# Fitting a nanobody to a phage ferritin-like protein

The target is a ferritin-like diiron domain-containing protein from an unclassified Caudoviricetes phage; this sequence may be just one domain.

Target: MTIIREYVDRIAEEIQDAKHYAEQYVEYKARGNINWANRYKEMAGDELKHATYLHDMASQQIEELGKVFQPTEEMREKWERSHKEYVEKAAWVRVMMGM

The site is mostly helical, running toward the C-terminal tail. The binder is a 119-residue nanobody, numbered sequentially rather than by an antibody scheme.

Starting binder: EVQLVESGGGLVQPGGSLRLSCAASGRTSSIAITGWFRQAPGQEREFVALISLSSGRTDYSDSAKGRFTISRDNAKNTVYLQMNSLKPEDTGVYFCAADLYVFYSELYWGQGTQVTVSS

Computed backbone of the complex, before any changes:
Amino acid sequence: MTIIREYVDRIAEEIQDAKHYAEQYVEYKARGNINWANRYKEMAGDELKHATYLHDMASQQIEELGKVFQPTEEMREKWERSHKEYVEKAAWVRVMMGM
Amino acid sequence: EVQLVESGGGLVQPGGSLRLSCAASGRTSSIAITGWFRQAPGQEREFVALISLSSGRTDYSDSAKGRFTISRDNAKNTVYLQMNSLKPEDTGVYFCAADLYVFYSELYWGQGTQVTVSS
Repeated sequence: MTIIREYVDRIAEEIQDAKHYAEQYVEYKARGNINWANRYKEMAGDELKHATYLHDMASQQIEELGKVFQPTEEMREKWERSHKEYVEKAAWVRVMMGM
Repeated sequence: EVQLVESGGGLVQPGGSLRLSCAASGRTSSIAITGWFRQAPGQEREFVALISLSSGRTDYSDSAKGRFTISRDNAKNTVYLQMNSLKPEDTGVYFCAADLYVFYSELYWGQGTQVTVSS
């Protein structure tokens, strides 16, 4: 089953993009370039929204899969690690942007 | 609900040091990330540093790197900002902020502590 792997990889990509854009927001804001800073803040927010959608979709599909098959311990642990990493990184980005 | 209280601000000469504390109370086990911000008169708040309370990983603004160190004491629900080699440009009100282990929380903010770097 590759569905969990695909979601984990995509969520990680979106969150990393959000972090990169948040770093650019901080840099341009510190330089006084408010127009560019605001654009990066919007881009970071968009990537966070994408990651949230993917996380919600993955959670729903994992729950439905559990109705048909018992997940292996490996599958459960991989998803739990991905969930904790997503939550922490999203908080990291929100703090960085002062949101 | 979480409450944050900053302390440790004051007047210091250029080149000096200060250690700020951010004491958290309430549902402190829910805090994921704590950060420090500062605000100079007439300026917007700017990011200084953040720390993950679970992993201890940190990040810093360019202006803080090499001079400031953020750290945590989870047993005391306190996050610190050690500020060394202070410059007049570091003058401002320093705020701590926290985000929780939830998807859509707003940040919790302290009331701030004044740091003044002047000869």

Every structure and every change in binding here comes from prediction, not measurement.

Initially, binder I33, F37, F47 and L50 cover a greasy patch around target W92, V95 and M96. The binder's CDR2 serines hydrogen-bond to target E88, while its E44 and D99 form salt bridges with target K29 and R94. Each variant is compared with the parent, the best design so far.

## 1. E106I and L107H

Q: Does this variant bind the target more tightly than the parent?

A: No, less tightly, by prediction. In CDR3, L107 lies against target R94, V95, G98 and M99, while E106 only grazes M99. Polar histidine may suit that surface poorly, but the variant cannot be placed reliably.

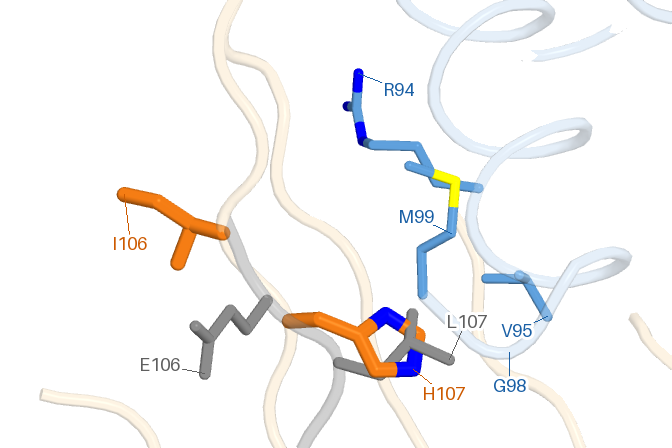
L107H and E106I near target R94, V95, G98 and M99, with old side chains gray, new ones orange and target residues blue. Here and below, any dashes link polar atoms that lie close in one sampled model; the text counts only contacts that most of the models share.

## 2. S52N and E106I

Q: Are these substitutions likely to make the binder stickier?

A: No, it is predicted to be less sticky. S52 in CDR2 hydrogen-bonds to target E88, and the longer asparagine may not fit there. The docking is uncertain, however, and E106I could also be responsible.

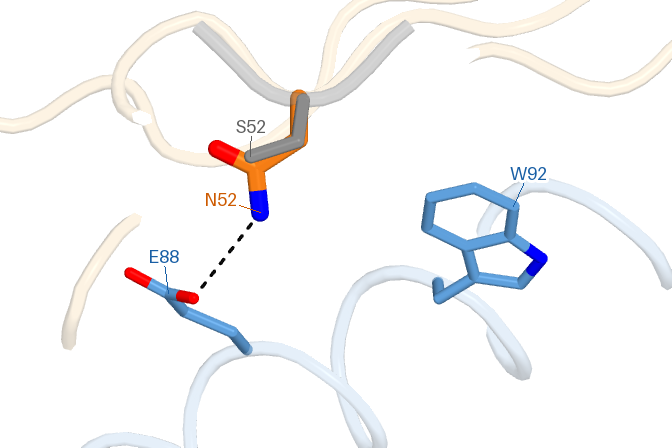
S52N beside target E88 and W92.

## 3. D59P and F103I

Q: Does binding survive these substitutions intact?

A: No, predicted binding weakens greatly. In the parent, D59 in CDR2 touches target W92 and M96, and F103 in CDR3 meets target H55 and Y86. Proline may distort the strand, but without a dependable model that remains conjecture.

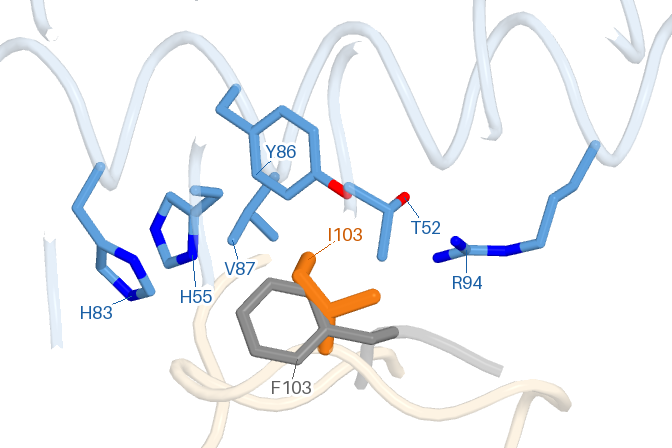
F103I with target T52, H55 and Y86.

## 4. I33V and S54Y

Q: Is this variant a weaker or stronger partner?

A: Stronger, the prediction says, and it becomes the parent. In CDR1, V33 keeps isoleucine's contacts with target A91, W92 and V95. Y54 trades serine's hydrogen bond to target E88 for a ring lying against V87 and E88. Binder S52 also settles against E88 and W92, so the pair plausibly makes a closer fit.

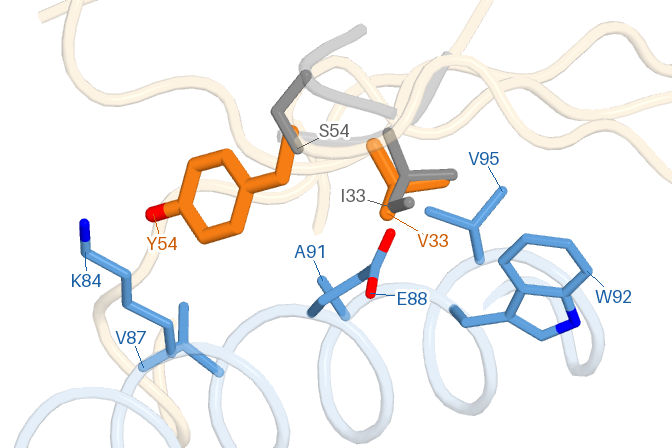
I33V and S54Y with target V87, E88, A91, W92 and V95.

## 5. D59L and Y104W

Q: Does this variant lose affinity?

A: Yes, much predicted affinity is lost. L59 still touches target W92 and M96 and removes an acid near target E23, which sounds helpful. Neither aromatic at CDR3 position 104 holds a lasting contact. Binder F103 leaves target T52, its partner in this parent, but that hardly explains so large a drop.

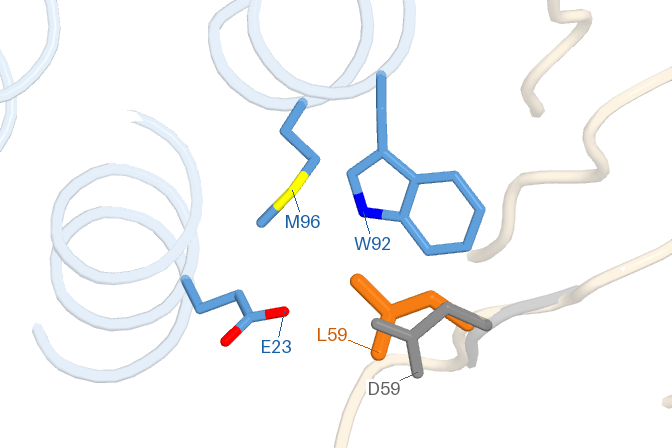
D59L with target E23, W92 and M96.

## 6. L50I and L107E

Q: Relative to the parent, is this a tighter or looser binder?

A: Looser, as modelled. I50 in CDR2 preserves the contacts with target W92, V95 and M96. E107 touches target M99 and hydrogen-bonds to its backbone, but abandons R94, V95 and G98; binder F103 also leaves target T52. The new bond may not repay the lost packing.

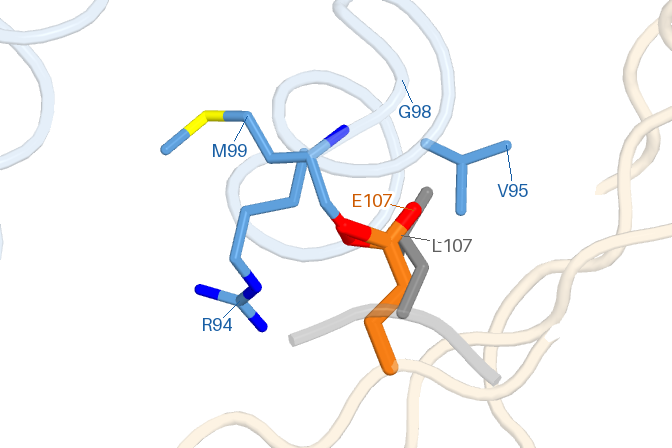
L107E with target R94, V95, G98 and M99.

## 7. L50D and T58N

Q: Does this variant bind more tightly than the parent?

A: No, it is predicted to bind far less tightly. L50 sits on the greasy patch, whereas T58 in CDR2 merely brushes target W92. Burying aspartate's charge is the likelier problem, though no trustworthy pose confirms it.

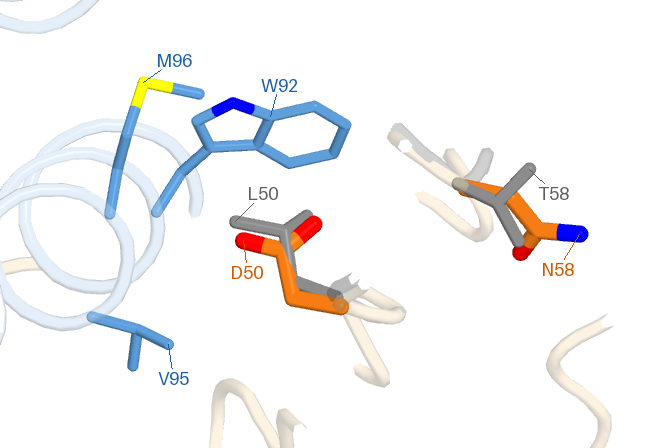
L50D and T58N, overlaid on the parent's pose, with target W92, V95 and M96.

## 8. F103W, Y104I and E106R

Q: Are these substitutions likely to make the binder stickier?

A: No, the prediction is less sticky. W103 meets target H55 instead of T52, I104 stays unengaged, and R106 loses glutamate's faint contact with target R94 and M99. Arginine near R94 could be repelled, but the three effects cannot be separated.

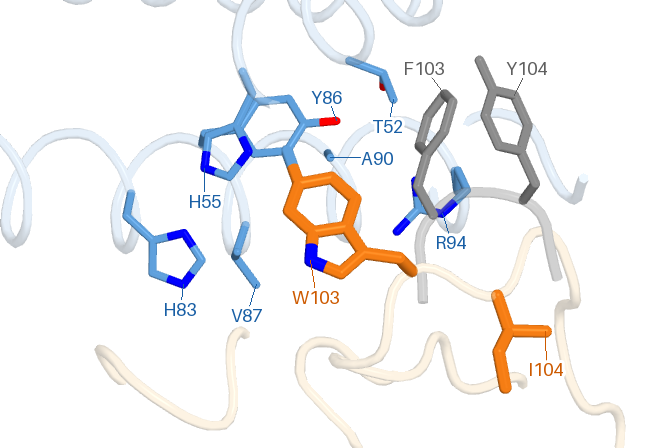
F103W and Y104I with target T52, H55 and Y86.

## 9. E106D and L107Y

Q: Does binding survive these substitutions intact?

A: No, computed binding weakens. The shorter D106 falls out of reach of the target. Y107 keeps target V95, G98 and M99 and hydrogen-bonds to the V95 backbone, but loses R94. The ring may fit less neatly than leucine.

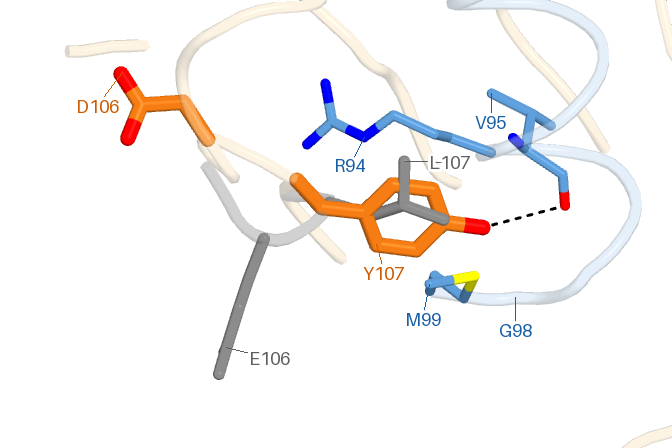
L107Y and E106D with target R94, V95, G98 and M99.

## 10. Y104D and L107D

Q: Is this variant a weaker or stronger partner?

A: Weaker, it appears from the model. Position 104 remains unengaged, while D107 only skims target R94, V95 and G98. Binder Y54 also slips off target E88. A short, charged side chain probably cannot cover what leucine covers.

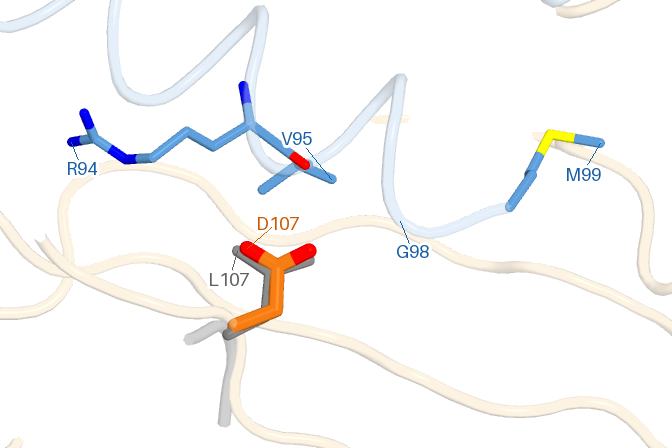
L107D with target R94, V95, G98 and M99.

## 11. Y54S and F103P

Q: Does this variant lose affinity?

A: No, predicted affinity is roughly preserved, and the parent stays. S54 gives up tyrosine's packing and just grazes target E88. P103 swaps firm contact with target T52 for light touches on T52, Y86 and R94. Both substitutions may be neutral, or they may cancel.

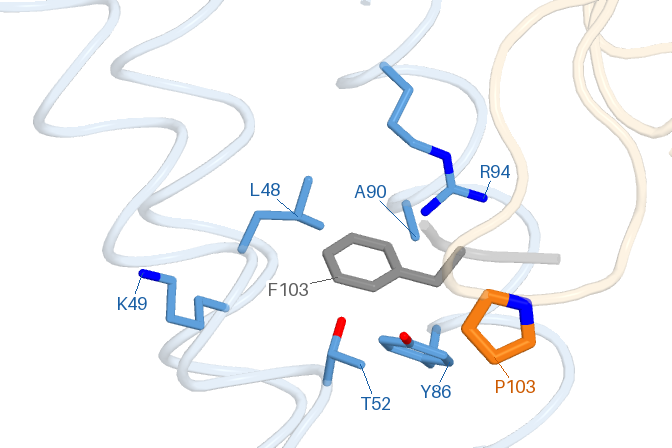
F103P with target T52, Y86 and R94.

## 12. S52T and F103S

Q: Is this a tighter or looser binder than the parent?

A: Much looser, by prediction. T52 on the binder still touches target E88 but loses its hydrogen bond and its contact with W92. S103 leaves target T52 and makes a backbone hydrogen bond with R94. Binder S55 gains one with target E88, yet binder V33 and F47 lose target W92 and V26 respectively, suggesting a loosened hydrophobic core.

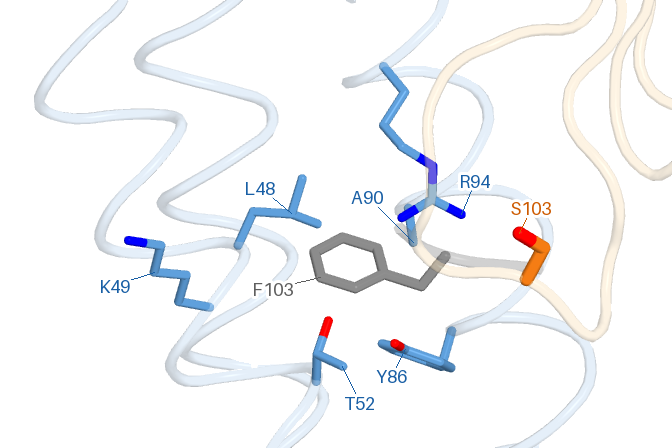
F103S with target T52, Y86 and R94.

## 13. A32P, R57S and T58D

Q: Does this variant bind more tightly than the parent?

A: Yes, more tightly in the prediction, making it the new parent. In CDR1, P32 presses against target V87 and A91, which alanine scarcely reaches. In CDR2, S57 retains contact with target W92, and D58 still only brushes it. Binder Y54 now also reaches target K84. Proline's nonpolar ring is an attractive explanation, though it is not tested alone.

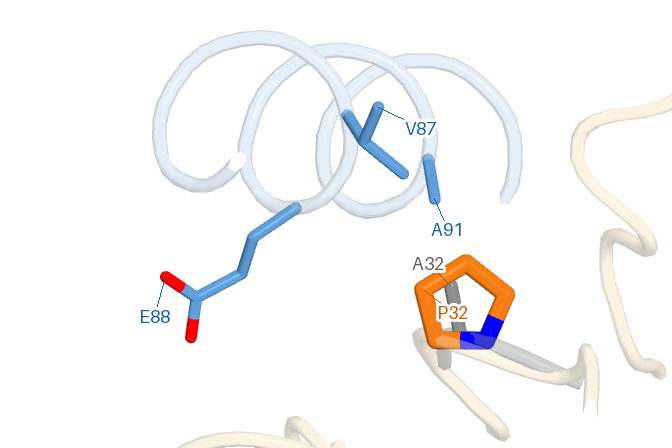
A32P with target V87, E88 and A91.

## 14. S57T and A97Y

Q: Are these substitutions likely to make the binder stickier?

A: No, it is expected to be far less sticky. S57 rests on target W92, and A97, at the base of CDR3, lies just within reach of target V95. Tyrosine may overcrowd that spot, but the variant's placement is too uncertain to tell.

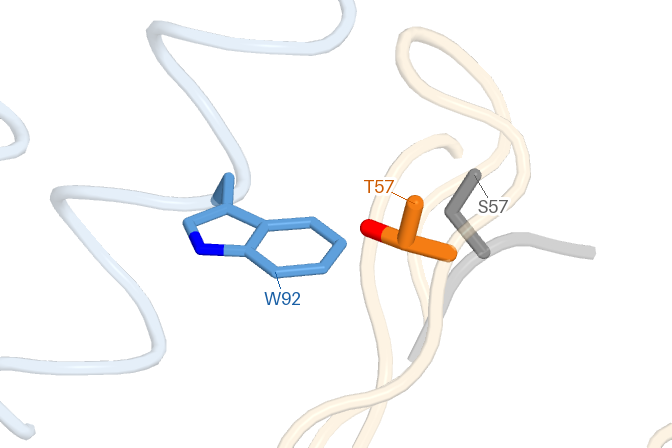
S57T, overlaid on the parent's pose, beside target W92.

## 15. S52T, D99N and L107M

Q: Does binding survive these substitutions intact?

A: No, predicted binding weakens sharply. Threonine at 52 keeps serine's contacts this time. N99 in CDR3 still touches target A91 and R94 but loses the salt bridge, and M107 loses R94. Binder Y54 and S55 gain backbone hydrogen bonds with target E88, while Y54 leaves target K84 and V87 and binder P32 leaves A91. These scattered losses may add up.

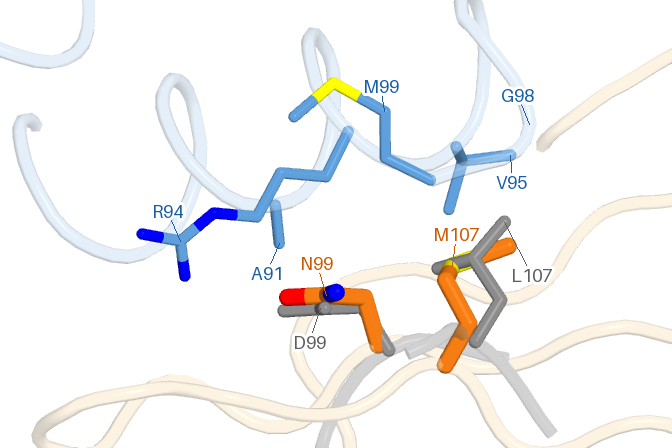
L107M and D99N with target A91, R94, V95 and M99.

## 16. D99L and F103P

Q: Is this variant a weaker or stronger partner?

A: Stronger, as computed, and it becomes the parent. L99 sacrifices the salt bridge but lies against target A91, R94 and now V95. Whereas F103 holds no stable contact in the outgoing parent, P103 meets target T52 and makes a backbone hydrogen bond with R94. Binder V102 gains target A91, though binder Y101 and L107 release V87 and R94 respectively.

The salt bridge is therefore dispensable in this pairing. Leucine plausibly compensates with nonpolar packing that asparagine cannot offer, while proline may shape the loop.

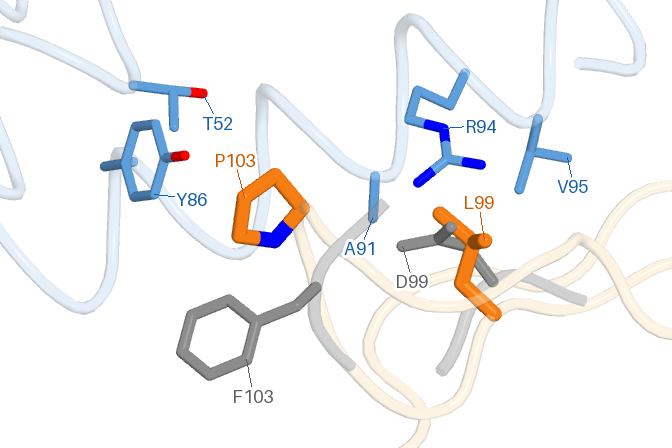
D99L and F103P with target T52, A91, R94 and V95.

## 17. V33I and Y54S

Q: Does this variant lose affinity?

A: Yes, predicted affinity is lost, and the binder docks differently. I33 keeps target W92 and V95 but exchanges A91 for M99. S54 leaves target K84, V87 and E88 and only grazes M99. Undoing the pair from variant 4 suggests that together they help hold the pose.

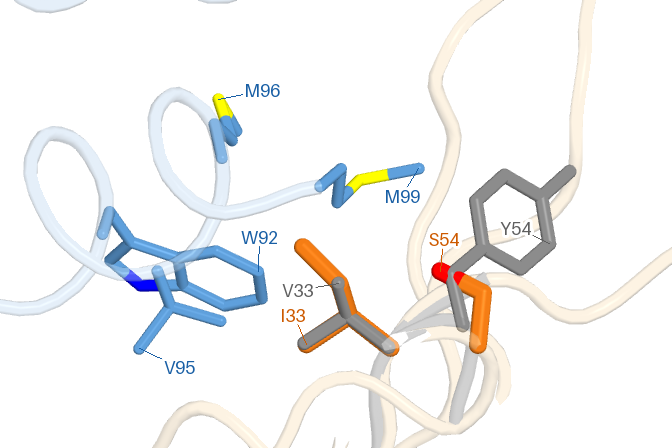
V33I and Y54S, with the old binder overlaid on the new pose, near target W92, V95 and M99.

## 18. P103M and S105N

Q: Is this a tighter or looser binder than the parent?

A: Neither; predicted affinity about matches the parent, which stays. M103 loses the backbone bond to target R94 but keeps T52 and adds L48. N105 in CDR3 preserves serine's backbone bond to R94, unsurprising for a main-chain interaction. Binder L107 trades target V95 for R94. Gains and losses seem to balance.

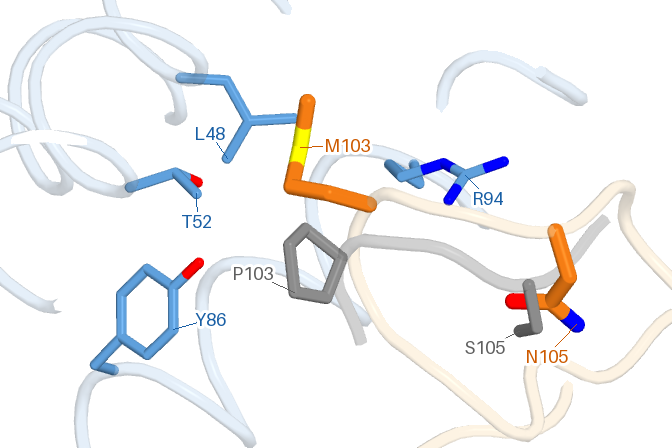
P103M and S105N with target L48, T52 and R94.

## 19. P32A and P103L

Q: Does this variant bind more tightly than the parent?

A: No, far less tightly, as modelled. A32 loses target V87 and only skims A91. L103 moves to target Y86, giving up T52 and the R94 bond. Binder Y101 regains target V87, but binder Y54, V102 and L107 lose V87, A91 and V95 respectively. Since variant 18 tolerates losing P103, suspicion falls on P32A or on leucine's particular shape.

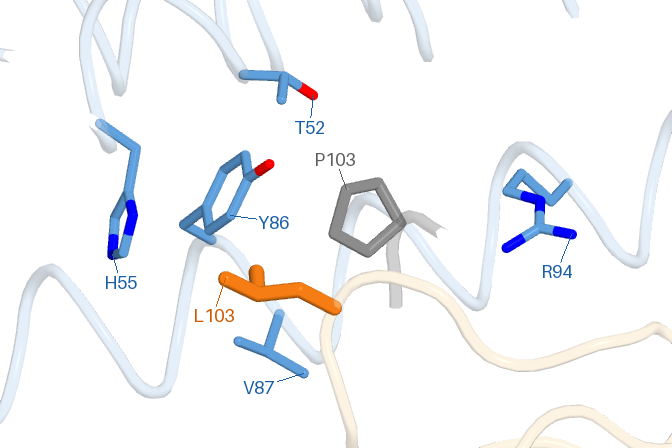
P103L with target T52, Y86 and R94.

## The best design

Variant 16 is the best overall, with a confidently modelled interface and much better predicted binding than the start. It carries A32P, I33V, S54Y, R57S, T58D, D99L and F103P.

Final binder: EVQLVESGGGLVQPGGSLRLSCAASGRTSSIPVTGWFRQAPGQEREFVALISLYSGSDDYSDSAKGRFTISRDNAKNTVYLQMNSLKPEDTGVYFCAALLYVPYSELYWGQGTQVTVSS

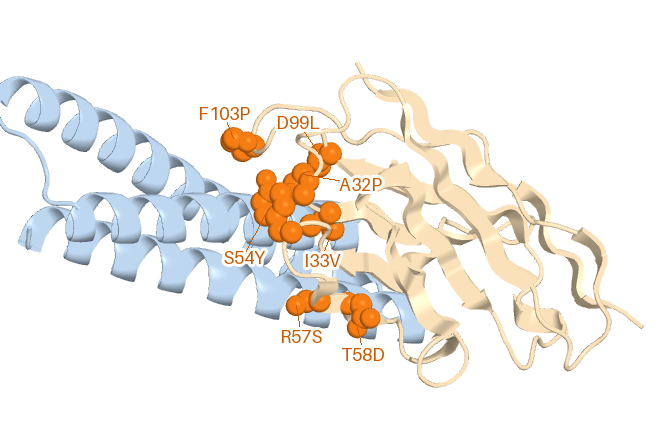
The final complex, target pale blue and binder pale orange, with side chains that differ from the start as orange spheres.

## What this target wants

The predictions favor close nonpolar coverage of the target's last helix and tail. Binder P32, V33, L50, L99, V102 and L107 supply compact hydrophobic side chains along target V87 to M99, flanked by the framework aromatics F37, F47 and W109. Binder Y54 lays a ring across target K84, V87 and E88.

Polar contacts belong around that core. Binder S52 and S55 hydrogen-bond to target E88, E44 pairs with target K29, Y104 now bonds to target D56, and the backbones of P103 and S105 engage target R94. Position 103 favors proline, with methionine tolerated alongside S105N.

The predictions discourage charge at binder positions 50 and 107, bulk at 97, and replacing S52 or L107. Even D59, despite neighboring target E23, fares better than either variant replacing it. Because substitutions always come in groups here, these preferences are inferences about combinations rather than verdicts on single residues.